# An antibody against a charged patch of a single-strand binding protein

How does an antibody grip a surface where arginines, a lysine and an aspartate lie beside aromatic rings and exposed backbone? Charges need partners, rings need cover, and polar groups stripped of water need new hydrogen bonds. That is the problem posed by this single-strand binding protein/primosomal replication protein n from Dethiosulfovibrionaceae. Every structure and binding effect here is a computed estimate, and none has been tested in the laboratory.

Target sequence: MERLVNDIYLSGVLHFVKGDTRGENRLGSYFEFSLKREYRDMDGSDRVDYLRMRAFDPEIIRWLEAQEENTPIWVAGELRSSLGSGRIYVLVKKVQVLNQL

Starting antibody Fv: VH: QVQLQQSGTELKKPGASVKISCKATGYTVTDFDIEWIKQRPGHGLEWIGEIDPDEGKLNYNENFKGKATFTANTSSNTVYMQLSSLTSEDSAVYYCARFGEEGSLDYWGQGTLVTVSA VL: DIVMTQSQKFMSTSVGDRVSVTCKASQNIKKHLAWYQEKPGQSPKTLIYSATSRVSGVPDRFTGSASGTDFTLTITNVQSEDLAEYFCQQVYTGSLTFGGGTKLEIK

Computed backbone of the complex, before any changes:
Amino acid sequence: MERLVNDIYLSGVLHFVKGDTRGENRLGSYFEFSLKREYRDMDGSDRVDYLRMRAFDPEIIRWLEAQEENTPIWVAGELRSSLGSGRIYVLVKKVQVLNQL
Amino acid sequence: QVQLQQSGTELKKPGASVKISCKATGYTVTDFDIEWIKQRPGHGLEWIGEIDPDEGKLNYNENFKGKATFTANTSSNTVYMQLSSLTSEDSAVYYCARFGEEGSLDYWGQGTLVTVSA
Amino acid sequence: DIVMTQSQKFMSTSVGDRVSVTCKASQNIKKHLAWYQEKPGQSPKTLIYSATSRVSGVPDRFTGSASGTDFTLTITNVQSEDLAEYFCQQVYTGSLTFGGGTKLEIK
Repeated sequence: MERLVNDIYLSGVLHFVKGDTRGENRLGSYFEFSLKREYRDMDGSDRVDYLRMRAFDPEIIRWLEAQEENTPIWVAGELRSSLGSGRIYVLVKKVQVLNQL
Repeated sequence: QVQLQQSGTELKKPGASVKISCKATGYTVTDFDIEWIKQRPGHGLEWIGEIDPDEGKLNYNENFKGKATFTANTSSNTVYMQLSSLTSEDSAVYYCARFGEEGSLDYWGQGTLVTVSA
Repeated sequence: DIVMTQSQKFMSTSVGDRVSVTCKASQNIKKHLAWYQEKPGQSPKTLIYSATSRVSGVPDRFTGSASGTDFTLTITNVQSEDLAEYFCQQVYTGSLTFGGGTKLEIK
């Protein structure tokens, strides 16, 4: 079978919704955070998006735990849905500070 | 337009159980954690615990383990708290509240008065 | 559990005054602290999140500040409608504990 394409690239600032960022699902333990994106929409209005992010890789989790609120970041990953609710999140495969671009 | 609507006042005898409902309107309940809070006169606000209705994660204050049980019915957009083996110490107002994206309890239910008396 | 201490249980003030409600965490919680206002007969409502950020619609006379584990809610130009009980809550880890509350009375 051919591989299905699921590649997401996003930038924004790191937002910790709670200090306790841990959860579990069928894929294992994860670190949950939001990618906060402030922008001006096409109609001229100001908008804030909170995009749901989950990291399962222990190395990425340790890196995230060392970061501060509002750190500008770049994220690569894939869109996933929660089994029960179908709510969308990004499975984070790579993250880095944005100011190196 | 986000609202949390709780079930009404409960009058109970010692040893009974009570189940308090918290119905979300204006959003999908699986999008946010729901917190449960107890308030007795002179005792302030006491955190009972939380439910993640999306993944089913439960987190109880140790003082309420065995007392409180959280459940959710996602098809009705409702979460519940059951209190078992009621005593007079359980007489209180109970709140459900949503843990919002900014990092606080951004919407609160109206409260449910539970009175336990012989 | 992280203990949140509001050492002032009652405070009395006059319209136009400045008051500060204090809250101390038993360990480092970074900025994961919220302030709530509970007026008589009403459900609590959020004033401040992330220790210093004002919720939209909250008057700018309410200010949150933090120094280490010491957190302060400051109310300037106190109004009669500020008669309420004020609670802090840590939202960092474990049981998301509240402070004991501070009742503000207006003369």

Numbering runs sequentially along each chain, without an antibody numbering scheme. Antibody residues are called heavy or light. Each mutant is compared with the parent, the best design so far.

## The light chain at the target's F16–D20 loop

Light H32 lies against target F16 and G19, so what does H32→F do? It is predicted to stabilize the complex and becomes the parent. The phenylalanine keeps those neighbors and adds target K18, probably because a nonpolar ring suits both an aromatic partner and the hydrocarbon stem of a lysine.

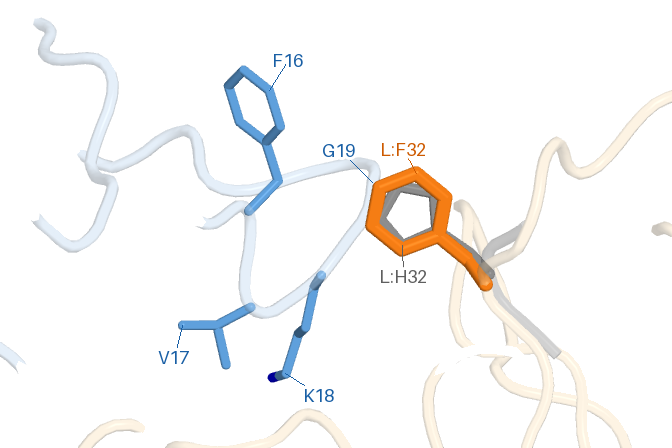
Light H32→F beside target F16, V17, K18 and G19, with the old side chain gray, the new one orange and the target blue. Throughout, dashed lines are the polar contacts of just the one model drawn; the text follows the consensus of the predictions, so the two can differ.

What about light F32→Y, Y92→G and T93→V together? Besides the ring contacts just described, light Y92 rests on target G19 and pairs its backbone with G19 and D20, while light T93 grazes D20. The mutant ranks lower. The tyrosine keeps the ring contacts, but the glycine holds only the D20 bond and the valine has no lasting partner. Looser contact with the loop may explain this, though no single substitution can be blamed.

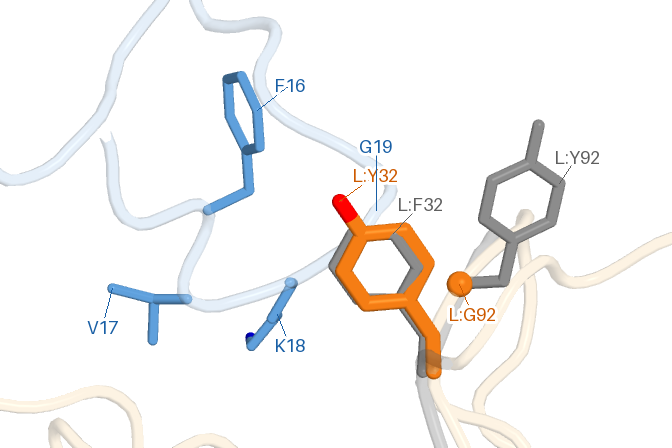
Light F32→Y and Y92→G near target F16, V17, K18 and G19.

## The heavy-chain loops and the target's D20 edge

Heavy D31 meets target R87 through packing, a salt bridge and a backbone hydrogen bond; heavy E101 bonds through its backbone to target H15 and leans on Y50. How do D31→E and E101→P fare? They score level with the parent, which stays. The glutamate gives up the bridge and packing, but its backbone reaches target R52 as well as R87. Proline preserves the contacts at 101, suggesting that they need no charge.

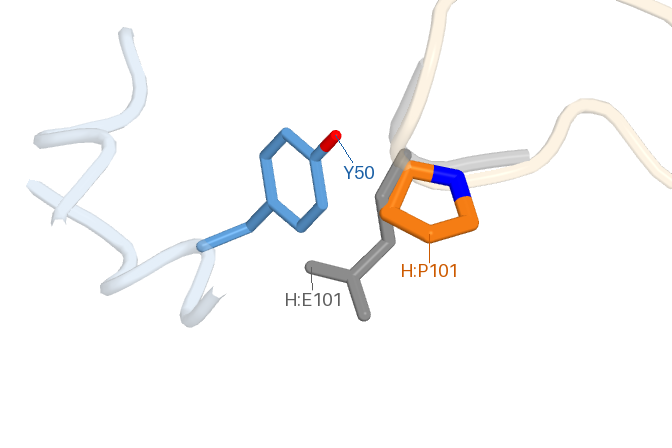
Heavy E101→P beside target Y50.

Heavy F99 covers target V17 and K18, whereas light G94 has no steady partner. What follows from heavy F99→L with light G94→K? Predicted affinity rises, and both are carried forward. Leucine covers the same residues, the new lysine packs and forms a salt bridge with target D20, and heavy K57 now bridges to D20 too. Pairing that acid plausibly outweighs losing the heavy E35 bridge to K18 and the light Y92 contacts with G19, although the leucine may also contribute.

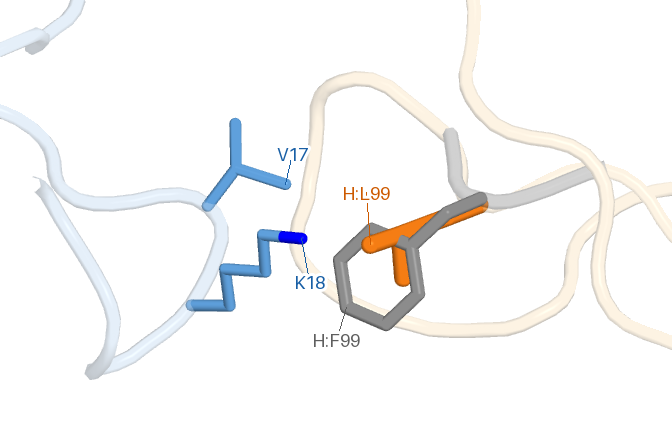
Heavy F99→L against target V17 and K18.

And heavy D31→E alone, where the aspartate bridges to target R87? The ranking hardly moves, and the aspartate stays. Only the backbone bond survives, while heavy D54 settles against R87, so this salt bridge appears dispensable.

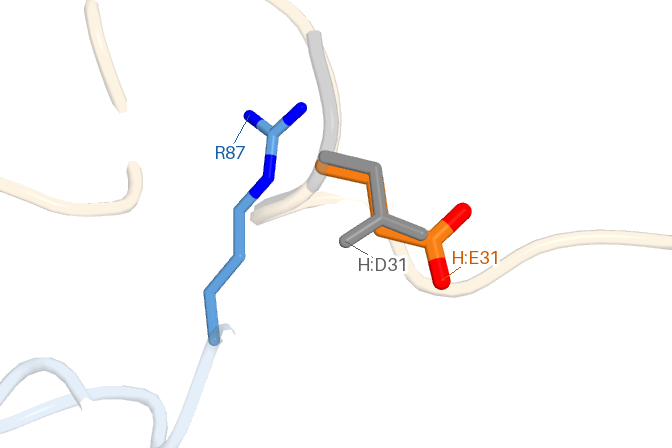
Heavy D31→E next to target R87.

Suppose that same aspartate undergoes heavy D31→L, while light K94→R replaces the lysine paired with target D20? This mutant scores below the parent. Arginine keeps the D20 contacts, but leucine merely packs on R87. Nearby, heavy E101 takes over the target R52 bridge from heavy D54, and heavy E55 loses its bond to target S82. The disturbed polar network is a possible cause.

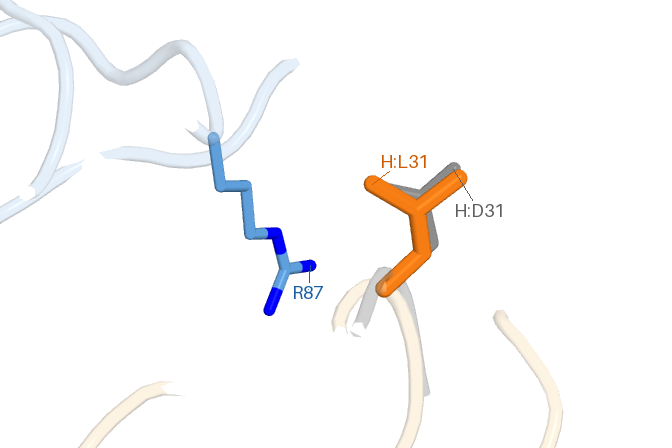
Heavy D31→L next to target R87.

## Position 32 in each chain and light CDR3

Light K30 has no regular contact, light F32 covers the target loop, and light V91 packs on target K18 and bonds to the G19 backbone. What if K30→Y, F32→Y and V91→T come together? Predicted affinity falls steeply. Position 30 stays unengaged, position 32 keeps its neighbors, and threonine retains the backbone bond without the K18 packing. Added hydroxyls may be costly to bury here, but the contacts alone do not explain so large a drop.

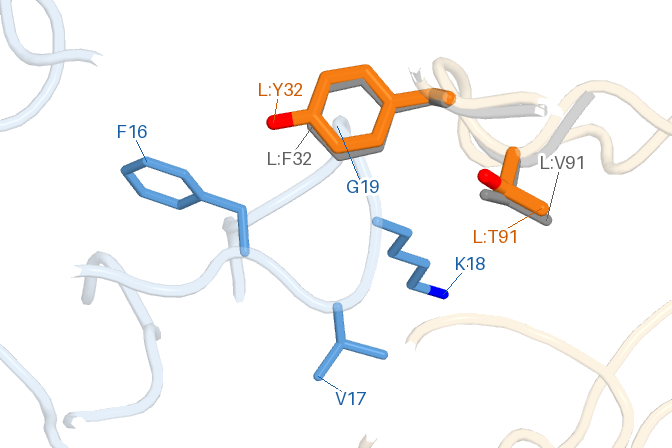
Light F32→Y and V91→T by target F16, V17, K18 and G19.

What does light F32→S alone do, at the ring lying over target F16, K18 and G19? It is predicted to destabilize the complex severely. Serine bonds to the F16 backbone but replaces none of the packing. The pose shifts, and heavy D31 loses its bridge to distant target R87, so the ring probably helps seat the whole antibody.

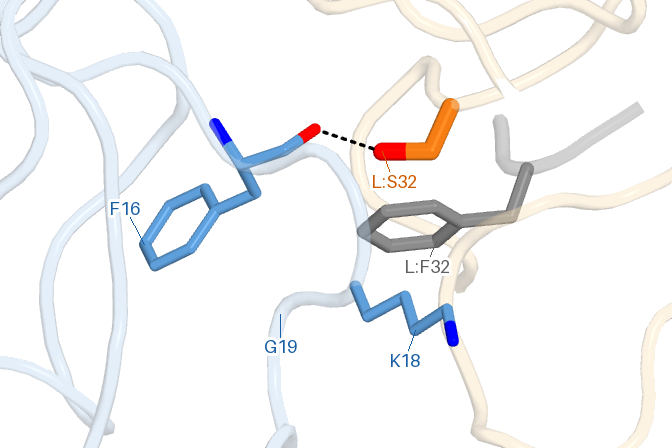
Light F32→S with target F16, K18 and G19.

The heavy chain has its own F32, which only brushes target R87. What comes of heavy F32→G? It scores about the same and is not kept. Glycine is equally marginal, and heavy E101 gains a bridge to R87. A ring so peripheral seems to add little at the interface.

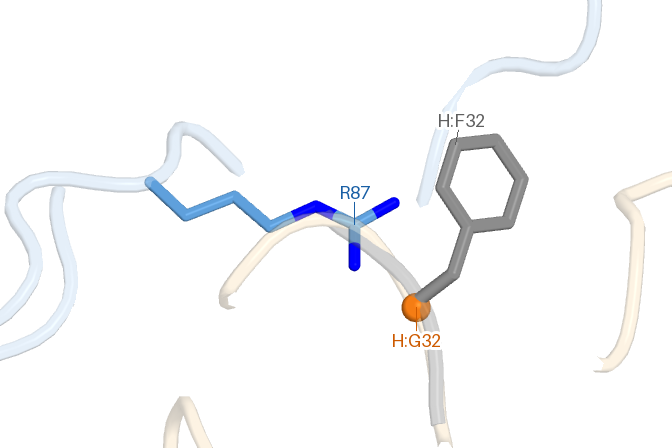
Heavy F32→G near target R87.

Light T93 likewise just skims target D20, so how does T93→L rank? Lower than the parent. Leucine finds no stable contact, and light K94 stops packing on D20, although light Y92 regains G19. The substitution may act indirectly, by reshaping its loop.

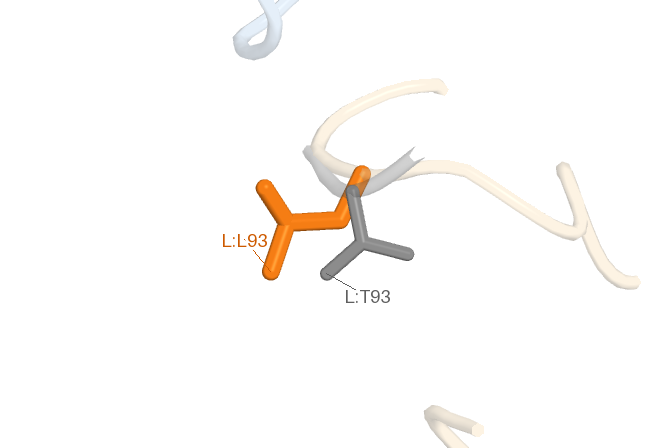
Light T93→L, with no target residue close enough to be drawn.

## The target's H15, Y50 and R87

Now take heavy E101→V and E102→M with light V91→H. The first residue contacts target H15 and Y50, the second barely reaches them, and the third sits at K18 and G19. Where does this leave the design? It ranks far lower. Both heavy replacements pack on Y50, and histidine adds a bond to the target V17 backbone. However, heavy D33 loses K18, and heavy K57 loses target D20 and R22. Perhaps the bulky histidine unsettles the charge pairs around the loop.

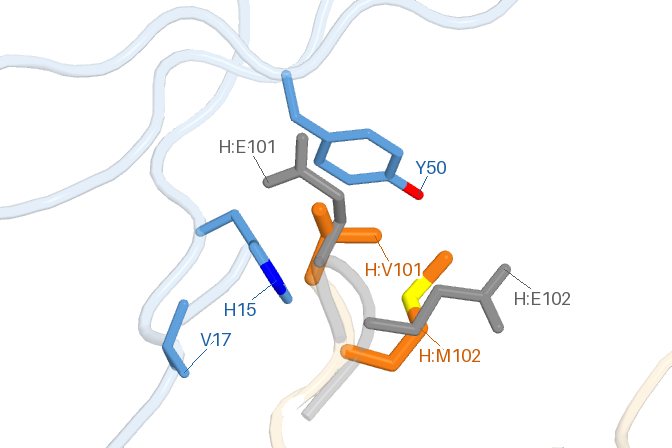
Heavy E101→V and E102→M near target H15, V17 and Y50.

What happens when heavy D31→E and E101→P, at target R87 and at H15 and Y50, are joined by light V91→L, at K18 and G19? The mutant scores above the parent, and all three are adopted. Heavy E31 bonds through its backbone to R52 and R87, proline keeps its predecessor's contacts, and heavy T30 and E102 gain backbone bonds to R87 and H15 respectively. Leucine keeps the G19 bond but not the K18 packing, and heavy D54 loses its R52 bridge. The heavy pair was neutral earlier, which points toward leucine, but that was in a different parent, so the credit stays shared.

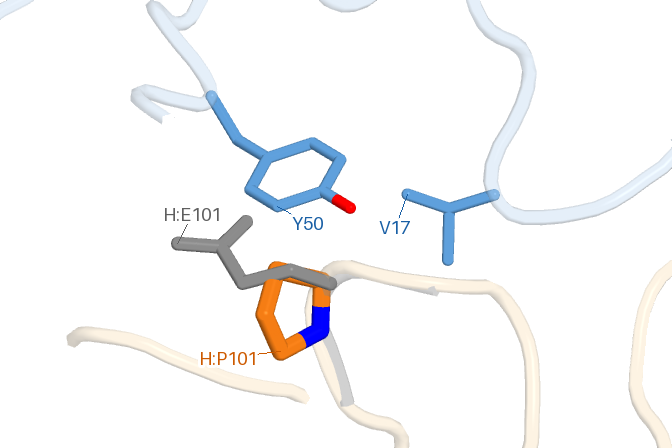
Heavy E101→P with target V17 and Y50.

Heavy E31 now holds target R52 and R87 by its backbone. What does removing its charge with E31→Q do? Predicted affinity is essentially unchanged, and the parent stands. Both bonds persist, as expected for contacts that do not use the side chain.

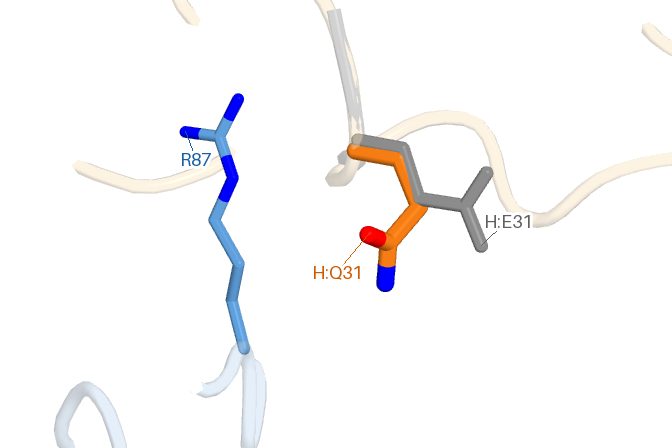
Heavy E31→Q beside target R87.

## The target's arginine-rich strands and the heavy-chain loops

Heavy T30 touches target S85 and R87; heavy D54 bridges to target R54, bonds to S82 and S85, and packs on R87. What is the effect of T30→A with D54→P? They are predicted to destabilize the complex. Alanine keeps just the backbone bond to R87, and proline only rests on target G84 and S85. Losing the carboxylate's polar network is the likeliest cause.

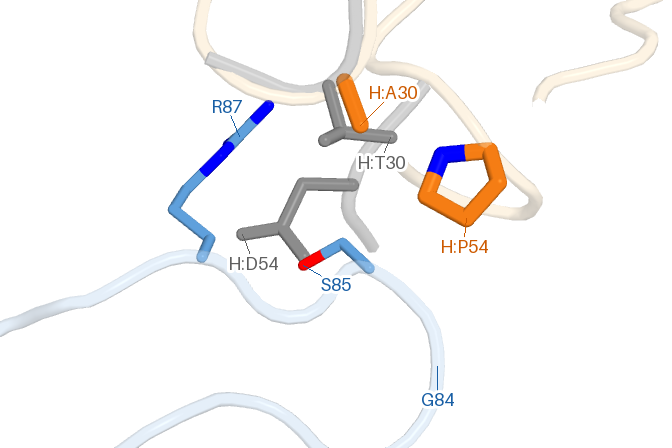
Heavy D54→P and T30→A near target G84, S85 and R87, with the old binder laid onto the new pose.

Heavy E55 engages target R54 and S82, heavy L99 covers V17 and K18, and heavy P101 meets H15 and Y50. How about E55→W, L99→V and P101→A? The result scores far below the parent. Tryptophan lies against target N25 instead, valine no longer reaches V17, and alanine lacks the H15 bond. Losses spread across the site probably add up.

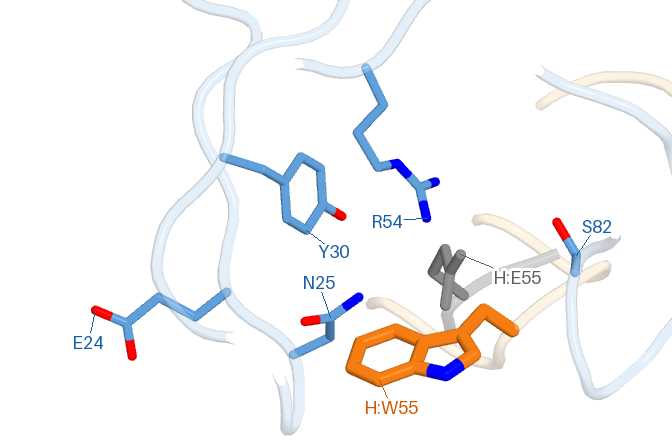
Heavy E55→W among target E24, N25, Y30, R54 and S82.

What if heavy E31, with its backbone bonds to target R52 and R87, reverses charge through E31→R? Predicted affinity falls. The bonds remain, so repulsion from those arginines is a reasonable inference: an acid or a neutral amide is tolerated here, while a positive charge is penalized.

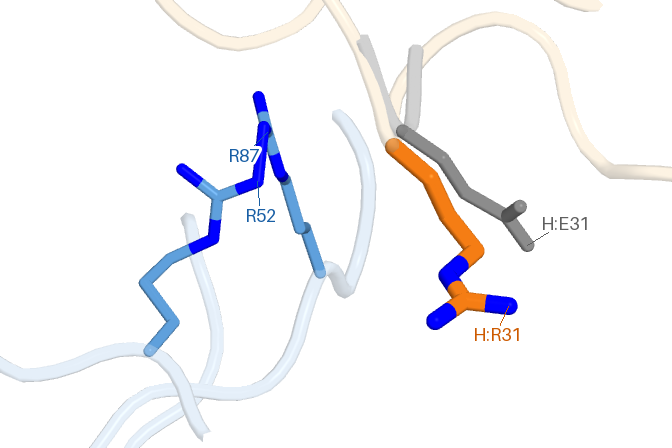
Heavy E31→R near target R52 and R87.

Consider heavy D54→T in the network around target R54, heavy P101→N at H15 and Y50, and light L91→I at G19. How does this combination rank? Much lower. Asparagine keeps the existing contacts, and isoleucine adds packing on K18. Threonine touches S85 and bonds to R87 but loses R54 and S82, and heavy K57 loses target D20. Suspicion again falls on the missing acid, though it is not isolated.

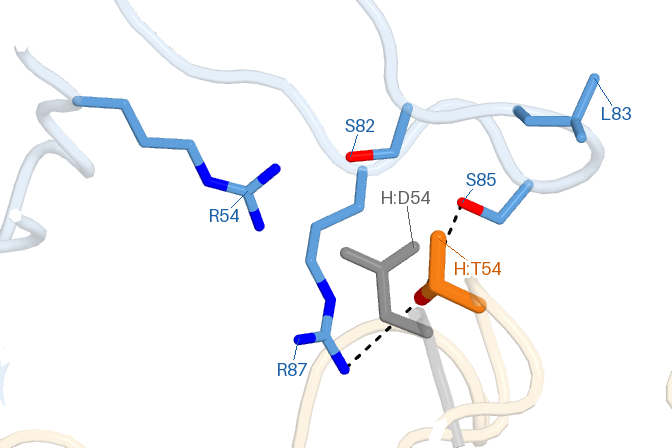
Heavy D54→T with target R54, S82, L83, S85 and R87.

Heavy G100 scarcely touches target V17, heavy E102 contacts H15 and Y50, and light F32 covers the loop. What do heavy G100→R, heavy E102→D and light F32→L produce? The mutant ranks far below the parent. It cannot be placed reliably on the target, so crowding by the arginine and loss of the ring remain guesses.

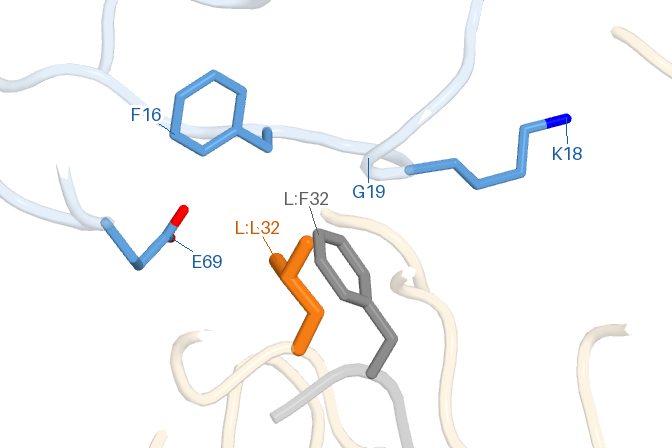
Light F32→L with target F16, K18, G19 and E69.

## What this target asks of a binder

The best design carries heavy D31→E, F99→L and E101→P with light H32→F, V91→L and G94→K. It ranks far above the start, and its interface is modeled with confidence.

Final sequence: VH: QVQLQQSGTELKKPGASVKISCKATGYTVTEFDIEWIKQRPGHGLEWIGEIDPDEGKLNYNENFKGKATFTANTSSNTVYMQLSSLTSEDSAVYYCARLGPEGSLDYWGQGTLVTVSA VL: DIVMTQSQKFMSTSVGDRVSVTCKASQNIKKFLAWYQEKPGQSPKTLIYSATSRVSGVPDRFTGSASGTDFTLTITNVQSEDLAEYFCQQLYTKSLTFGGGTKLEIK

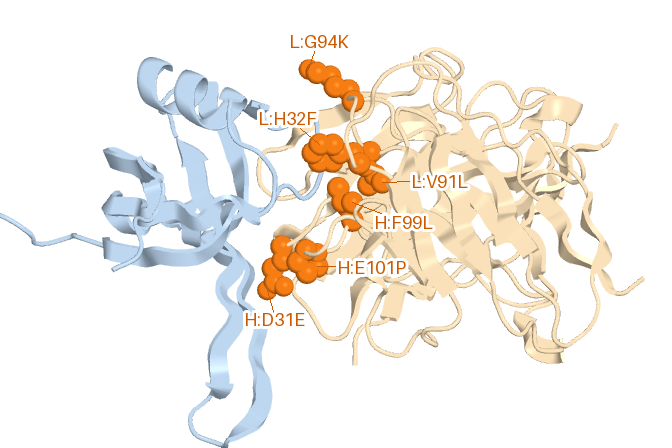
The final complex, with the target pale blue, the binder pale orange and side chains that differ from the start as orange spheres.

At the target's F16–D20 loop, the predictions favor phenylalanine at light 32, leucine at heavy 99, and acids at heavy 33 and 50 to pair with K18. Light L91 and Y92 supply backbone bonds to G19 and D20. Lysines suit the D20 edge, where heavy K57 forms a salt bridge and light K94, in the final model, only packs.

On the strands, the predictions favor keeping heavy D54 and E55 against target R54 and S82. Heavy 31 works through its backbone and accepts an acid or glutamine, while heavy P101 and E102 bond to H15 and pack on Y50.

The clearest things to avoid are serine at light 32, a positive charge at heavy 31 and leucine at light 93. Replacing the acids at heavy 54 or 55, or putting a polar side chain at light 91, also looks unfavorable, although that evidence comes only from combined substitutions.